How can a protein grip a patch of β-strands where greasy side chains lie right beside charged ones? A binder has to cover the nonpolar surface without stripping water from a charge and leaving it unpartnered. That is the problem posed by this site on a conserved membrane family protein from Mycobacteroides abscessus, and our binder is a nanobody of 124 residues.

The target sequence, possibly one domain of the protein: MSPKGAPKLPSFAPKHVVYMVFGESAGTGTLTYLDVDSRPHRVDFTTLPWTHEEVTTRTSMLANLMAQSTGDELGCRIIVNGEVRDEQVQSREQGSVACKVKSA

The starting nanobody: QVQLQESGGGLVQTGGSLRLSCKASGRIYLIVTMAWSRQAPGKQREFVASIHWFTGKTYYSGSVKGRFTVSRDNAKETVYLQMNDLKPEDSAVYYCAASKRLSRRFRLDLADYWGRGTQVTVSS

The predicted pose of the binder on its target:
Amino acid sequence: MSPKGAPKLPSFAPKHVVYMVFGESAGTGTLTYLDVDSRPHRVDFTTLPWTHEEVTTRTSMLANLMAQSTGDELGCRIIVNGEVRDEQVQSREQGSVACKVKSA
Amino acid sequence: QVQLQESGGGLVQTGGSLRLSCKASGRIYLIVTMAWSRQAPGKQREFVASIHWFTGKTYYSGSVKGRFTVSRDNAKETVYLQMNDLKPEDSAVYYCAASKRLSRRFRLDLADYWGRGTQVTVSS
């Protein structure tokens, strides 16, 4: 079925929020994301890409993702039910990126 | 996960044009970069062109620069390779590739997903 069509899921169906941090594969750094309960989690990474999924039946959640890397290419992406809702890319050394979806 | 399907290959005369398509399906939100490569019989697979999925920034090998154009249509989840002024040495199986990595130069050995290929034959 064509993807632009209205979601087939009822309003109580699980919502899938995917966080992604990407860039140079040997990049190292740290990232922070919010879970479904708005609790922050810090992750130290030594390789990219990094992905993480939150699943909720709530009508919305605050999706927030921040990352910093030693590499000179860094990006973040927030995907809600398969749709990219925010993406940021930075092309400088020791760069940082932040992605947010207020009502994911 | 991600499936890539090429189409548009065929037989064309020297100096002619073809447009290849690569349709992505599955978990396409993982894709950061799409690329075209090609492999002639007895040769190693070589990079042709790439495009960053979201920004649209493009890169070309020296052998095709000025003759080939890579583009994307995100609504159709498709990347295109417009090939103009075709030469017999462009004859090859053309493969679509995708990567979850962002880098200035696409690395074929680090590509995460590959299509099955489409044959392009350029006659004299």
């Amino acid at each position: 079925m064509s993807p632009k069509g209205a979601p087939k899921l009822p309003s109580f169906a699980p919502k899938h929020v995917v966080y992604m941090v990407f860039g140079e594969s040997a990049g190292t750094g740290t990232l922070t994301y919010l879970d479904v309960d708005s609790r922050p989690h810090r992750v130290d990474f030594t390789t990219l890409p990094w992905t993480h999924e939150e699943v909720t039946t709530r009508t919305s959640m605050l999706a927030n993702l921040m990352a910093q890397s030693t590499g000179d290419e860094l990006g973040c992406r927030i995907i809600v039910n398969g749709e990219v809702r925010d993406e940021q890319v930075q092309s400088r050394e020791q760069g940082s990126v932040a992605c947010k979806v207020k009502s994911a | 996960q991600v499936q890539l399907q090429e189409s548009g290959g065929g037989l064309v005369q020297t100096g002619g044009s073809l447009r290849l398509s690569c349709k992505a399906s599955g978990r396409i939100y993982l894709i950061v970069t799409m690329a075209w490569s090609r492999q002639a019989p007895g040769k190693q697979r070589e990079f042709v062109a790439s495009i960053h999925w979201f920004t649209g920034k493009t890169y070309y090998s020296g052998s095709v620069k000025g003759r080939f154009t890579v583009s994307r249509d995100n609504a159709k989840e498709t990347v295109y390779l417009q090939m103009n002024d075709l030469k017999p040495e462009d004859s090859a199986v053309y493969y679509c590739a995708a990567s979850k990595r962002l880098s200035r130069r696409f690395r074929l050995d680090l590509a995460d997903y590959w299509g099955r290929g489409t044959q392009v034959t350029v006659s004299s």

Every structure and every change in binding described here is a computer's prediction, not an experimental observation. Residues are numbered sequentially along each chain, not by an antibody scheme. Each candidate carries substitutions in the binder and is compared with the reference, the best design so far.

All three binding loops of the starting nanobody meet the target. CDR1 lies against target Phe22, Arg77 and Ile79, CDR2 reaches target Glu87, and CDR3 spans target Pro49, Phe22 and the acidic pair Asp72 and Glu73.

It is through proline in place of Val32, alanine in place of Thr33, and serine in place of both Lys57 and Leu102 that the binder is first modified, and its predicted affinity falls sharply. In the reference, Val32 and Leu102 both rest on target Phe22, while Thr33 and Lys57 make no lasting contact. The candidate cannot be placed reliably on the target. Lost nonpolar cover for that ring is a plausible cause, but no substitution is isolated.

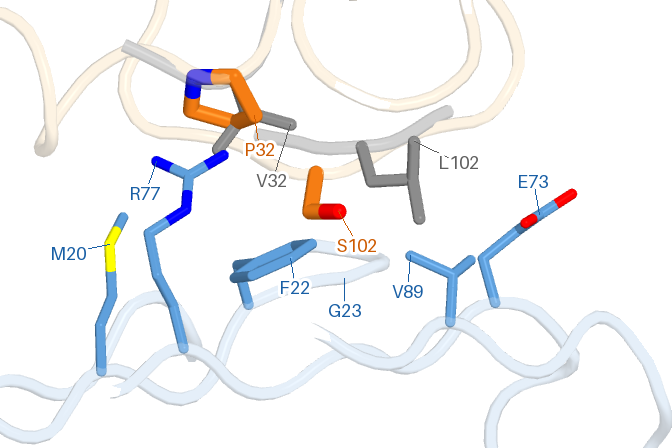
Serine in place of Leu102 and proline in place of Val32, laid onto the reference pose near target Phe22 and Val89, with old side chains gray, new ones orange and target residues blue. In every panel, a dashed line is a polar contact in that particular model; only those that persist from model to model count as bonds in the text.

If I had to sum up methionine in place of Phe54, asparagine in place of Leu102, arginine in place of Ser103 and lysine in place of Arg104, the prediction would be "much worse". In the reference, Phe54 lies against target Glu87, and Arg104 forms salt bridges with target Asp72 and Glu73. No dependable complex emerges for the candidate. Lysine keeps the charge, but asparagine brings a polar amide to the nonpolar spot beside target Phe22, which may contribute.

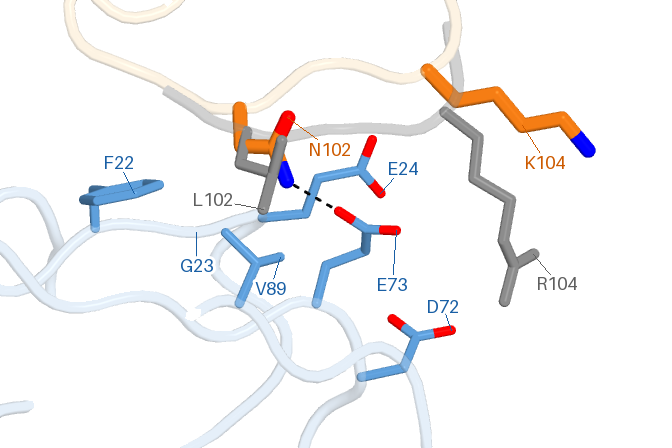
Asparagine in place of Leu102 and lysine in place of Arg104, with target Phe22, Asp72 and Glu73.

For the candidate with phenylalanine in place of Tyr29, valine in place of Leu102, and proline in place of both Leu30 and Ser103, modelled binding is far poorer. Tyr29 ordinarily covers target Ile79 and Gly82 and makes a backbone hydrogen bond to target Arg77. The new arrangement is uncertain, though prolines restrict the backbone and could distort both loops.

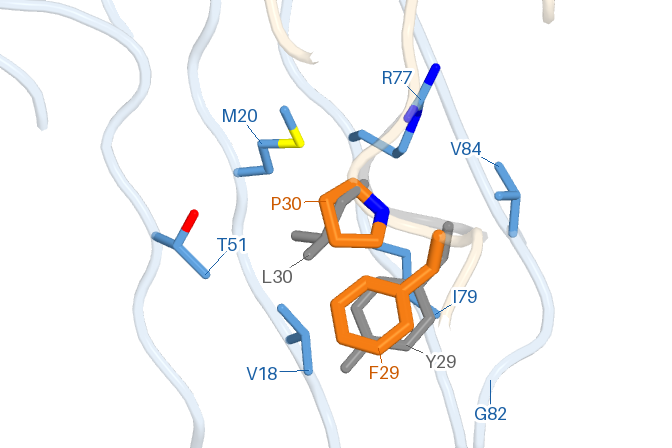
Phenylalanine in place of Tyr29 and proline in place of Leu30, with target Met20, Arg77 and Ile79.

Once we introduce serine in place of Tyr29, methionine in place of both Val32 and Leu102, and glutamate in place of Ser103, the nanobody is predicted to be a much weaker binder. Its position is again unresolved. Serine removes the ring that covers target Ile79, and glutamate puts a negative charge where Ser103 grazes target Glu24. Either could hurt, as could the longer methionines.

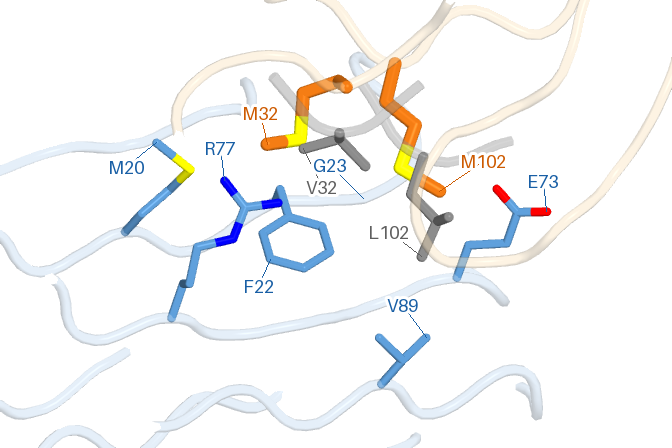
Methionine in place of both Leu102 and Val32, with target Met20, Phe22 and Val89.

With leucine in place of both Phe54 and Lys100, serine in place of Thr55 and tyrosine in place of Arg101, computed binding is stronger. Leu54 keeps the contact with target Glu87 and adds target Arg77 and Val84, while position 55 still has no steady partner. Lys100's packing on target Pro49 gives way to a light touch, and Arg101's hydrogen bond to target Ser25 disappears, but the backbone of Leu102 now hydrogen-bonds to that of target Gly23. Better seating of CDR2 and CDR3 may explain the gain. All four substitutions pass together into the new reference.

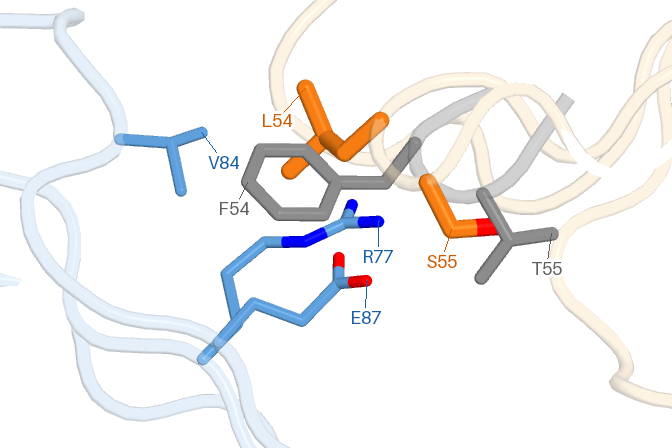
Leucine in place of Phe54 and serine in place of Thr55, with target Arg77, Val84 and Glu87.

Our model suggests that tryptophan in place of both Tyr29 and Tyr101, isoleucine in place of Leu100 and alanine in place of Arg104 together greatly hinder recognition of the target. Alanine cannot keep Arg104's salt bridge to target Glu73, and tryptophan may be too bulky beside target Ile79 and Gly82. Without a trustworthy structure, both explanations remain conjecture.

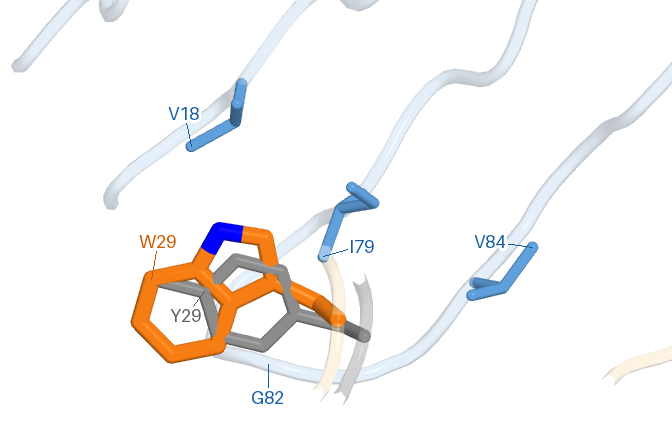
Tryptophan in place of Tyr29, with target Val18, Ile79, Gly82 and Val84.

The binder is next modified through arginine in place of His52, and its predicted affinity rises. This CDR2 histidine has no stable contact, whereas the longer, positively charged arginine forms a salt bridge with target Glu73. Binder Leu102 also gains packing against target Leu74. A cation seems well suited to this acidic edge of the site, and Arg52 joins the reference.

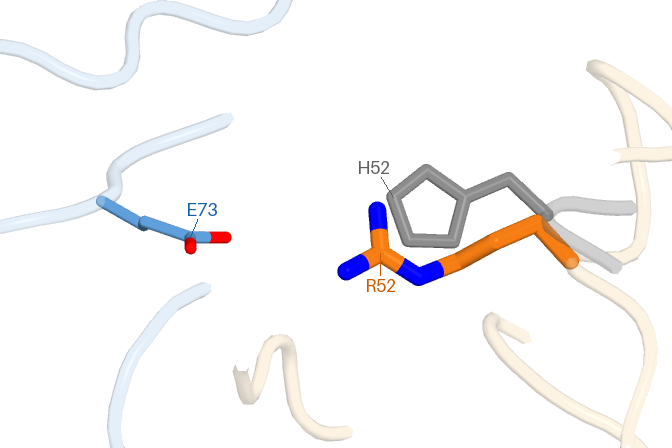
Arginine in place of His52, with target Glu73.

Summed up briefly, the prediction for glutamate in place of Leu30 is "far worse". In the current reference this CDR1 leucine sits against target Met20, while glutamate only brushes target Met20 and Arg77. Notice that a nearby arginine does not guarantee a salt bridge. The candidate apparently gives up nonpolar packing for little in return.

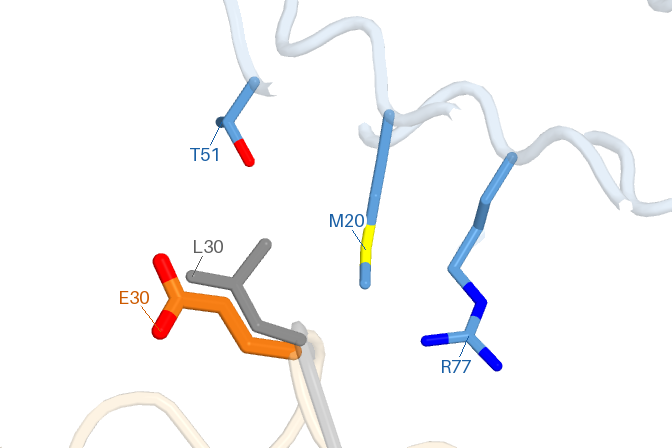
Glutamate in place of Leu30, with target Met20, Thr51 and Arg77.

For the candidate with valine in place of Met34 and serine in place of each of Thr33, Gly56 and Lys57, the interface is expected to bind better. None of these positions holds a steady contact with the target, before or after. Elsewhere, Leu102 regains its packing on target Val89, and the salt bridge to target Glu73 passes from Arg52 to Arg104. The effect is presumably indirect, through loop shape, and the contacts cannot say which substitution matters. This candidate becomes the reference.

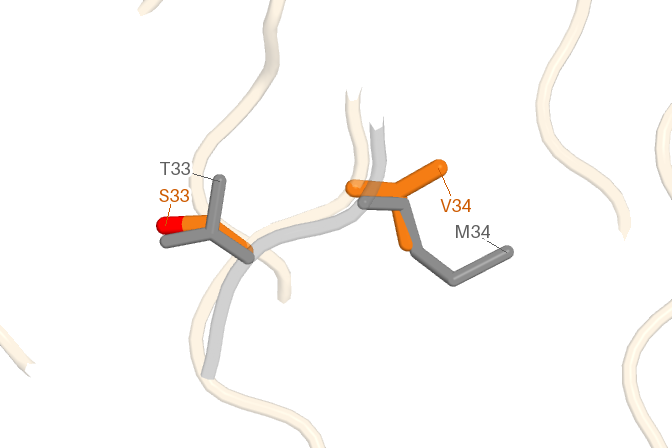
Serine in place of Thr33 and valine in place of Met34, with no target residue near enough to draw.

Once threonine is introduced in place of Ile28, the nanobody is predicted to bind about as tightly as before. Neither side chain engages the target in a lasting way, which probably explains why added polarity is tolerated at this point in CDR1. The reference keeps Ile28.

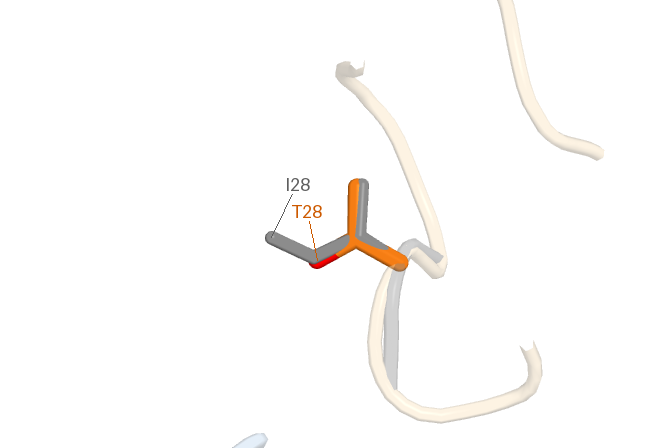
Threonine in place of Ile28, with no target residue close enough to show.

With tyrosine in place of both Leu30 and Leu102, lysine in place of Ile31 and valine in place of Leu100, modelled binding is much weaker. Leu102 in the reference nestles among target Phe22, Gly23, Glu73, Leu74 and Val89, where a tyrosine ring may not fit. However, the candidate finds no convincing placement, and the other three positions also touch the target, so the blame cannot be assigned.

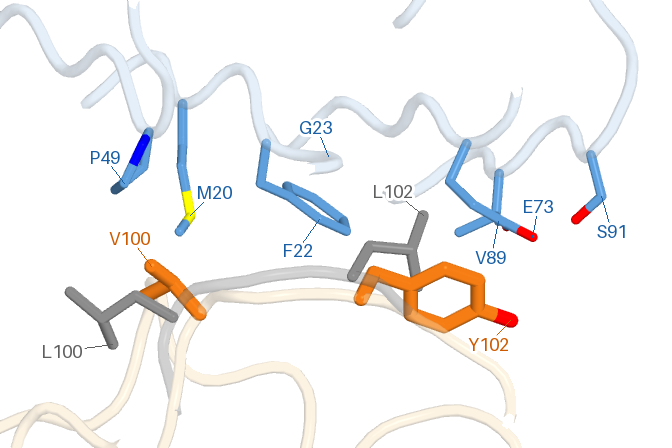
Tyrosine in place of Leu102 and valine in place of Leu100, laid onto the reference pose near target Phe22, Pro49 and Val89.

Our model suggests that combining tyrosine in place of Leu30, aspartate in place of Ile31, isoleucine in place of Val32 and tryptophan in place of Leu100 severely impairs recognition. The original residues meet target Met20, Arg77, Phe22 and Pro49, respectively, with Ile31 making a backbone hydrogen bond. The new contacts cannot be read with confidence, but enlarging three packed side chains at once could crowd the interface.

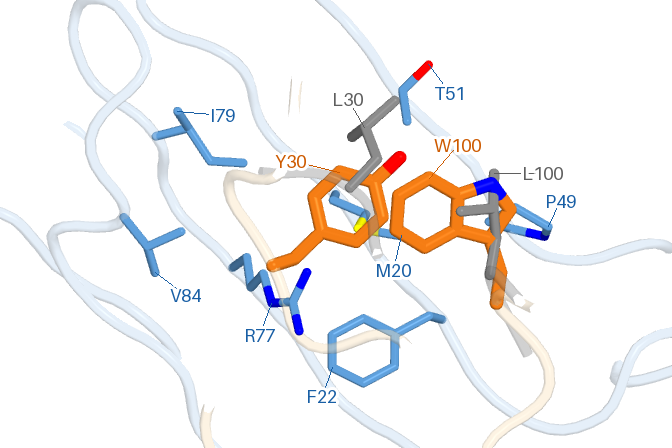
Tyrosine in place of Leu30 and tryptophan in place of Leu100, laid onto the reference pose near target Met20, Phe22 and Pro49.

When the only modification is isoleucine in place of Leu100, predicted affinity falls. Both isomers lie against target Pro49, so the contacts do not explain the loss. Isoleucine branches at the β-carbon, next to the backbone, and may suit the conformation of CDR3 less well.

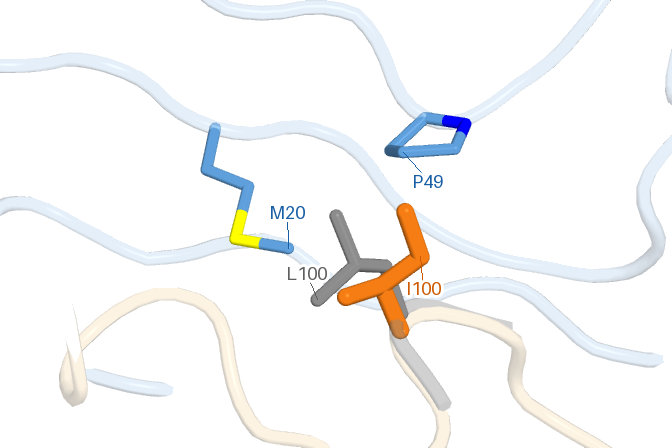
Isoleucine in place of Leu100, with target Met20 and Pro49.

If I had to sum up threonine in place of Leu102, the computed verdict would be "much worse". Threonine makes a hydrogen bond to target Glu73 but loses leucine's broad packing and the backbone bond to target Gly23. The damage spreads: Leu30 no longer packs against target Met20, and Arg104 loses its salt bridge. This suggests that Leu102 helps hold the wider interface in position.

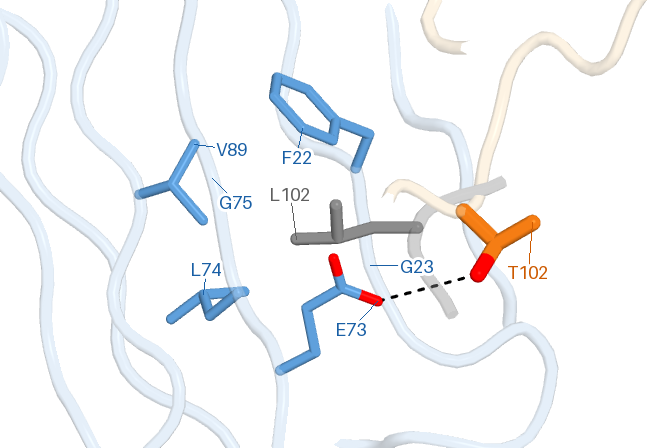
Threonine in place of Leu102, with target Phe22, Gly23, Glu73 and Val89.

For the candidate with threonine in place of Leu30, the modelled interface binds worse. Threonine still rests on target Met20, so no lost contact accounts for the result. A smaller, more polar side chain probably covers methionine less effectively, consistent with the larger penalty for charged glutamate here.

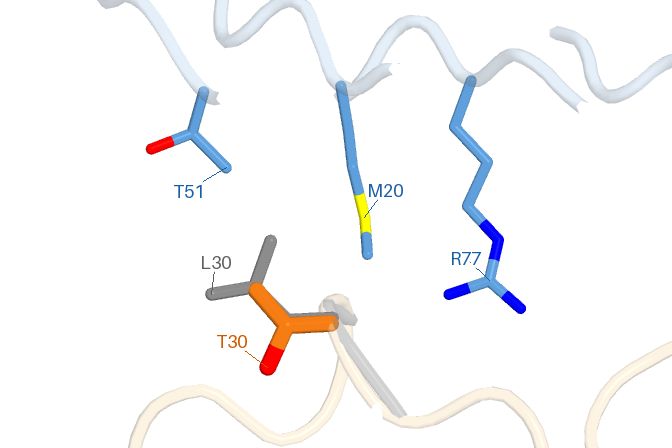
Threonine in place of Leu30, with target Met20, Thr51 and Arg77.

Once proline stands in place of Ser103, the nanobody is expected to be a far weaker binder. Either residue merely skims target Glu73, yet Leu54, over in CDR2, loses its packing against target Arg77. Proline lacks a backbone NH and has few accessible conformations, so it may strain the loop between Leu102 and Arg104 and shift how the binder sits.

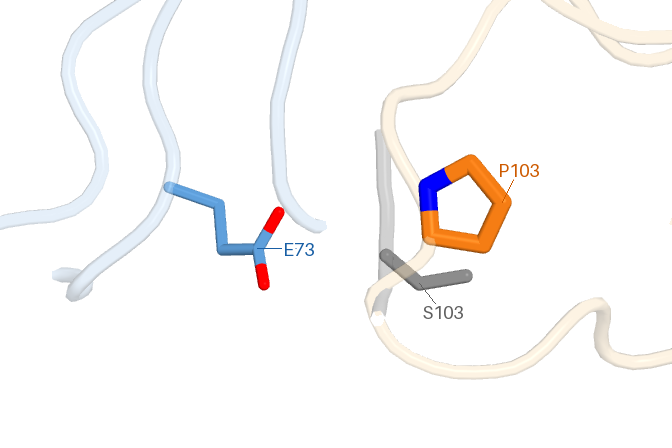
Proline in place of Ser103, with target Glu73.

Predicted binding with glutamine in place of Leu102 is much weaker. Glutamine retains the backbone bond to target Gly23 and the packing on target Phe22, Gly23 and Glu73, but loses target Leu74 and Val89. The backbone bond is evidently not enough. As with threonine, a polar group seems a poor match for these nonpolar neighbours.

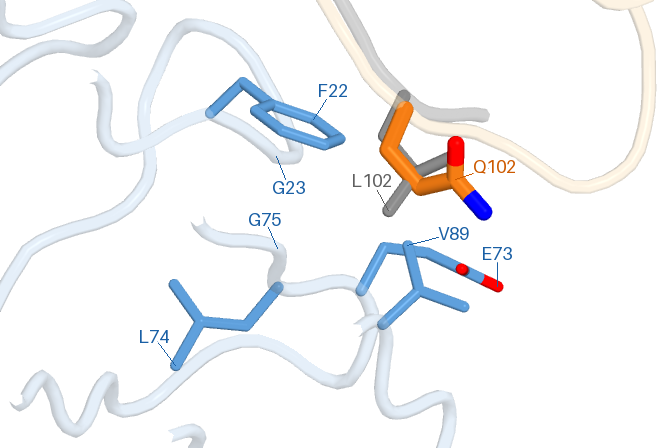
Glutamine in place of Leu102, with target Phe22, Gly23, Leu74 and Val89.

The best design overall is therefore the ninth candidate, which accumulates Leu54, Ser55, Leu100 and Tyr101, then Arg52, then Ser33, Val34, Ser56 and Ser57. It is predicted to bind far better than the starting nanobody, although its interface is modelled with only moderate confidence.

Its sequence: QVQLQESGGGLVQTGGSLRLSCKASGRIYLIVSVAWSRQAPGKQREFVASIRWLSSSTYYSGSVKGRFTVSRDNAKETVYLQMNDLKPEDSAVYYCAASLYLSRRFRLDLADYWGRGTQVTVSS

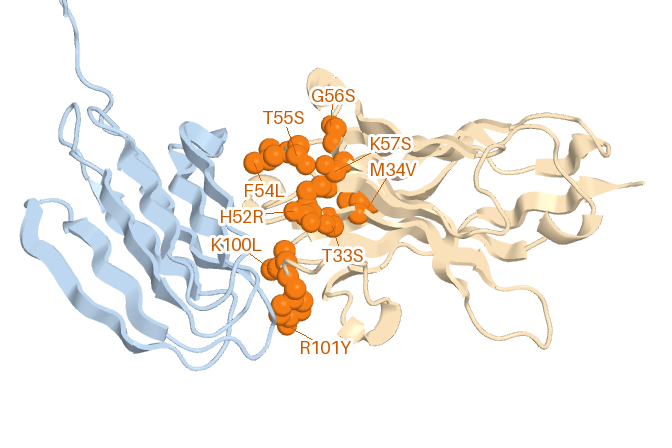
The whole final complex, with the target pale blue, the binder pale orange and the side chains that differ from the start as orange spheres.

What, then, does this target want? The predictions favor leucine at binder position 102, packed among target Phe22, Glu73, Leu74 and Val89, with its backbone bonded to target Gly23. Around it they favor Leu30 on target Met20 and Leu100 on target Pro49. The best design also sets Val32 on target Phe22, Leu54 by target Val84, Tyr101 on target Ser25 and Tyr29 over target Val18 and Ile79, though none of these is tested alone. Its polar anchors include backbone hydrogen bonds from positions 29 and 31 to target Arg77, and an arginine paired with target Glu73.

The predictions disfavor polar side chains at binder positions 30 and 102, isoleucine at 100 and proline at 103. Extra bulk on the CDR1 contacts is also suspect, though only from combined substitutions. What they favor overall is moderately sized nonpolar side chains over the target's strands, with positive charge at the acidic edge.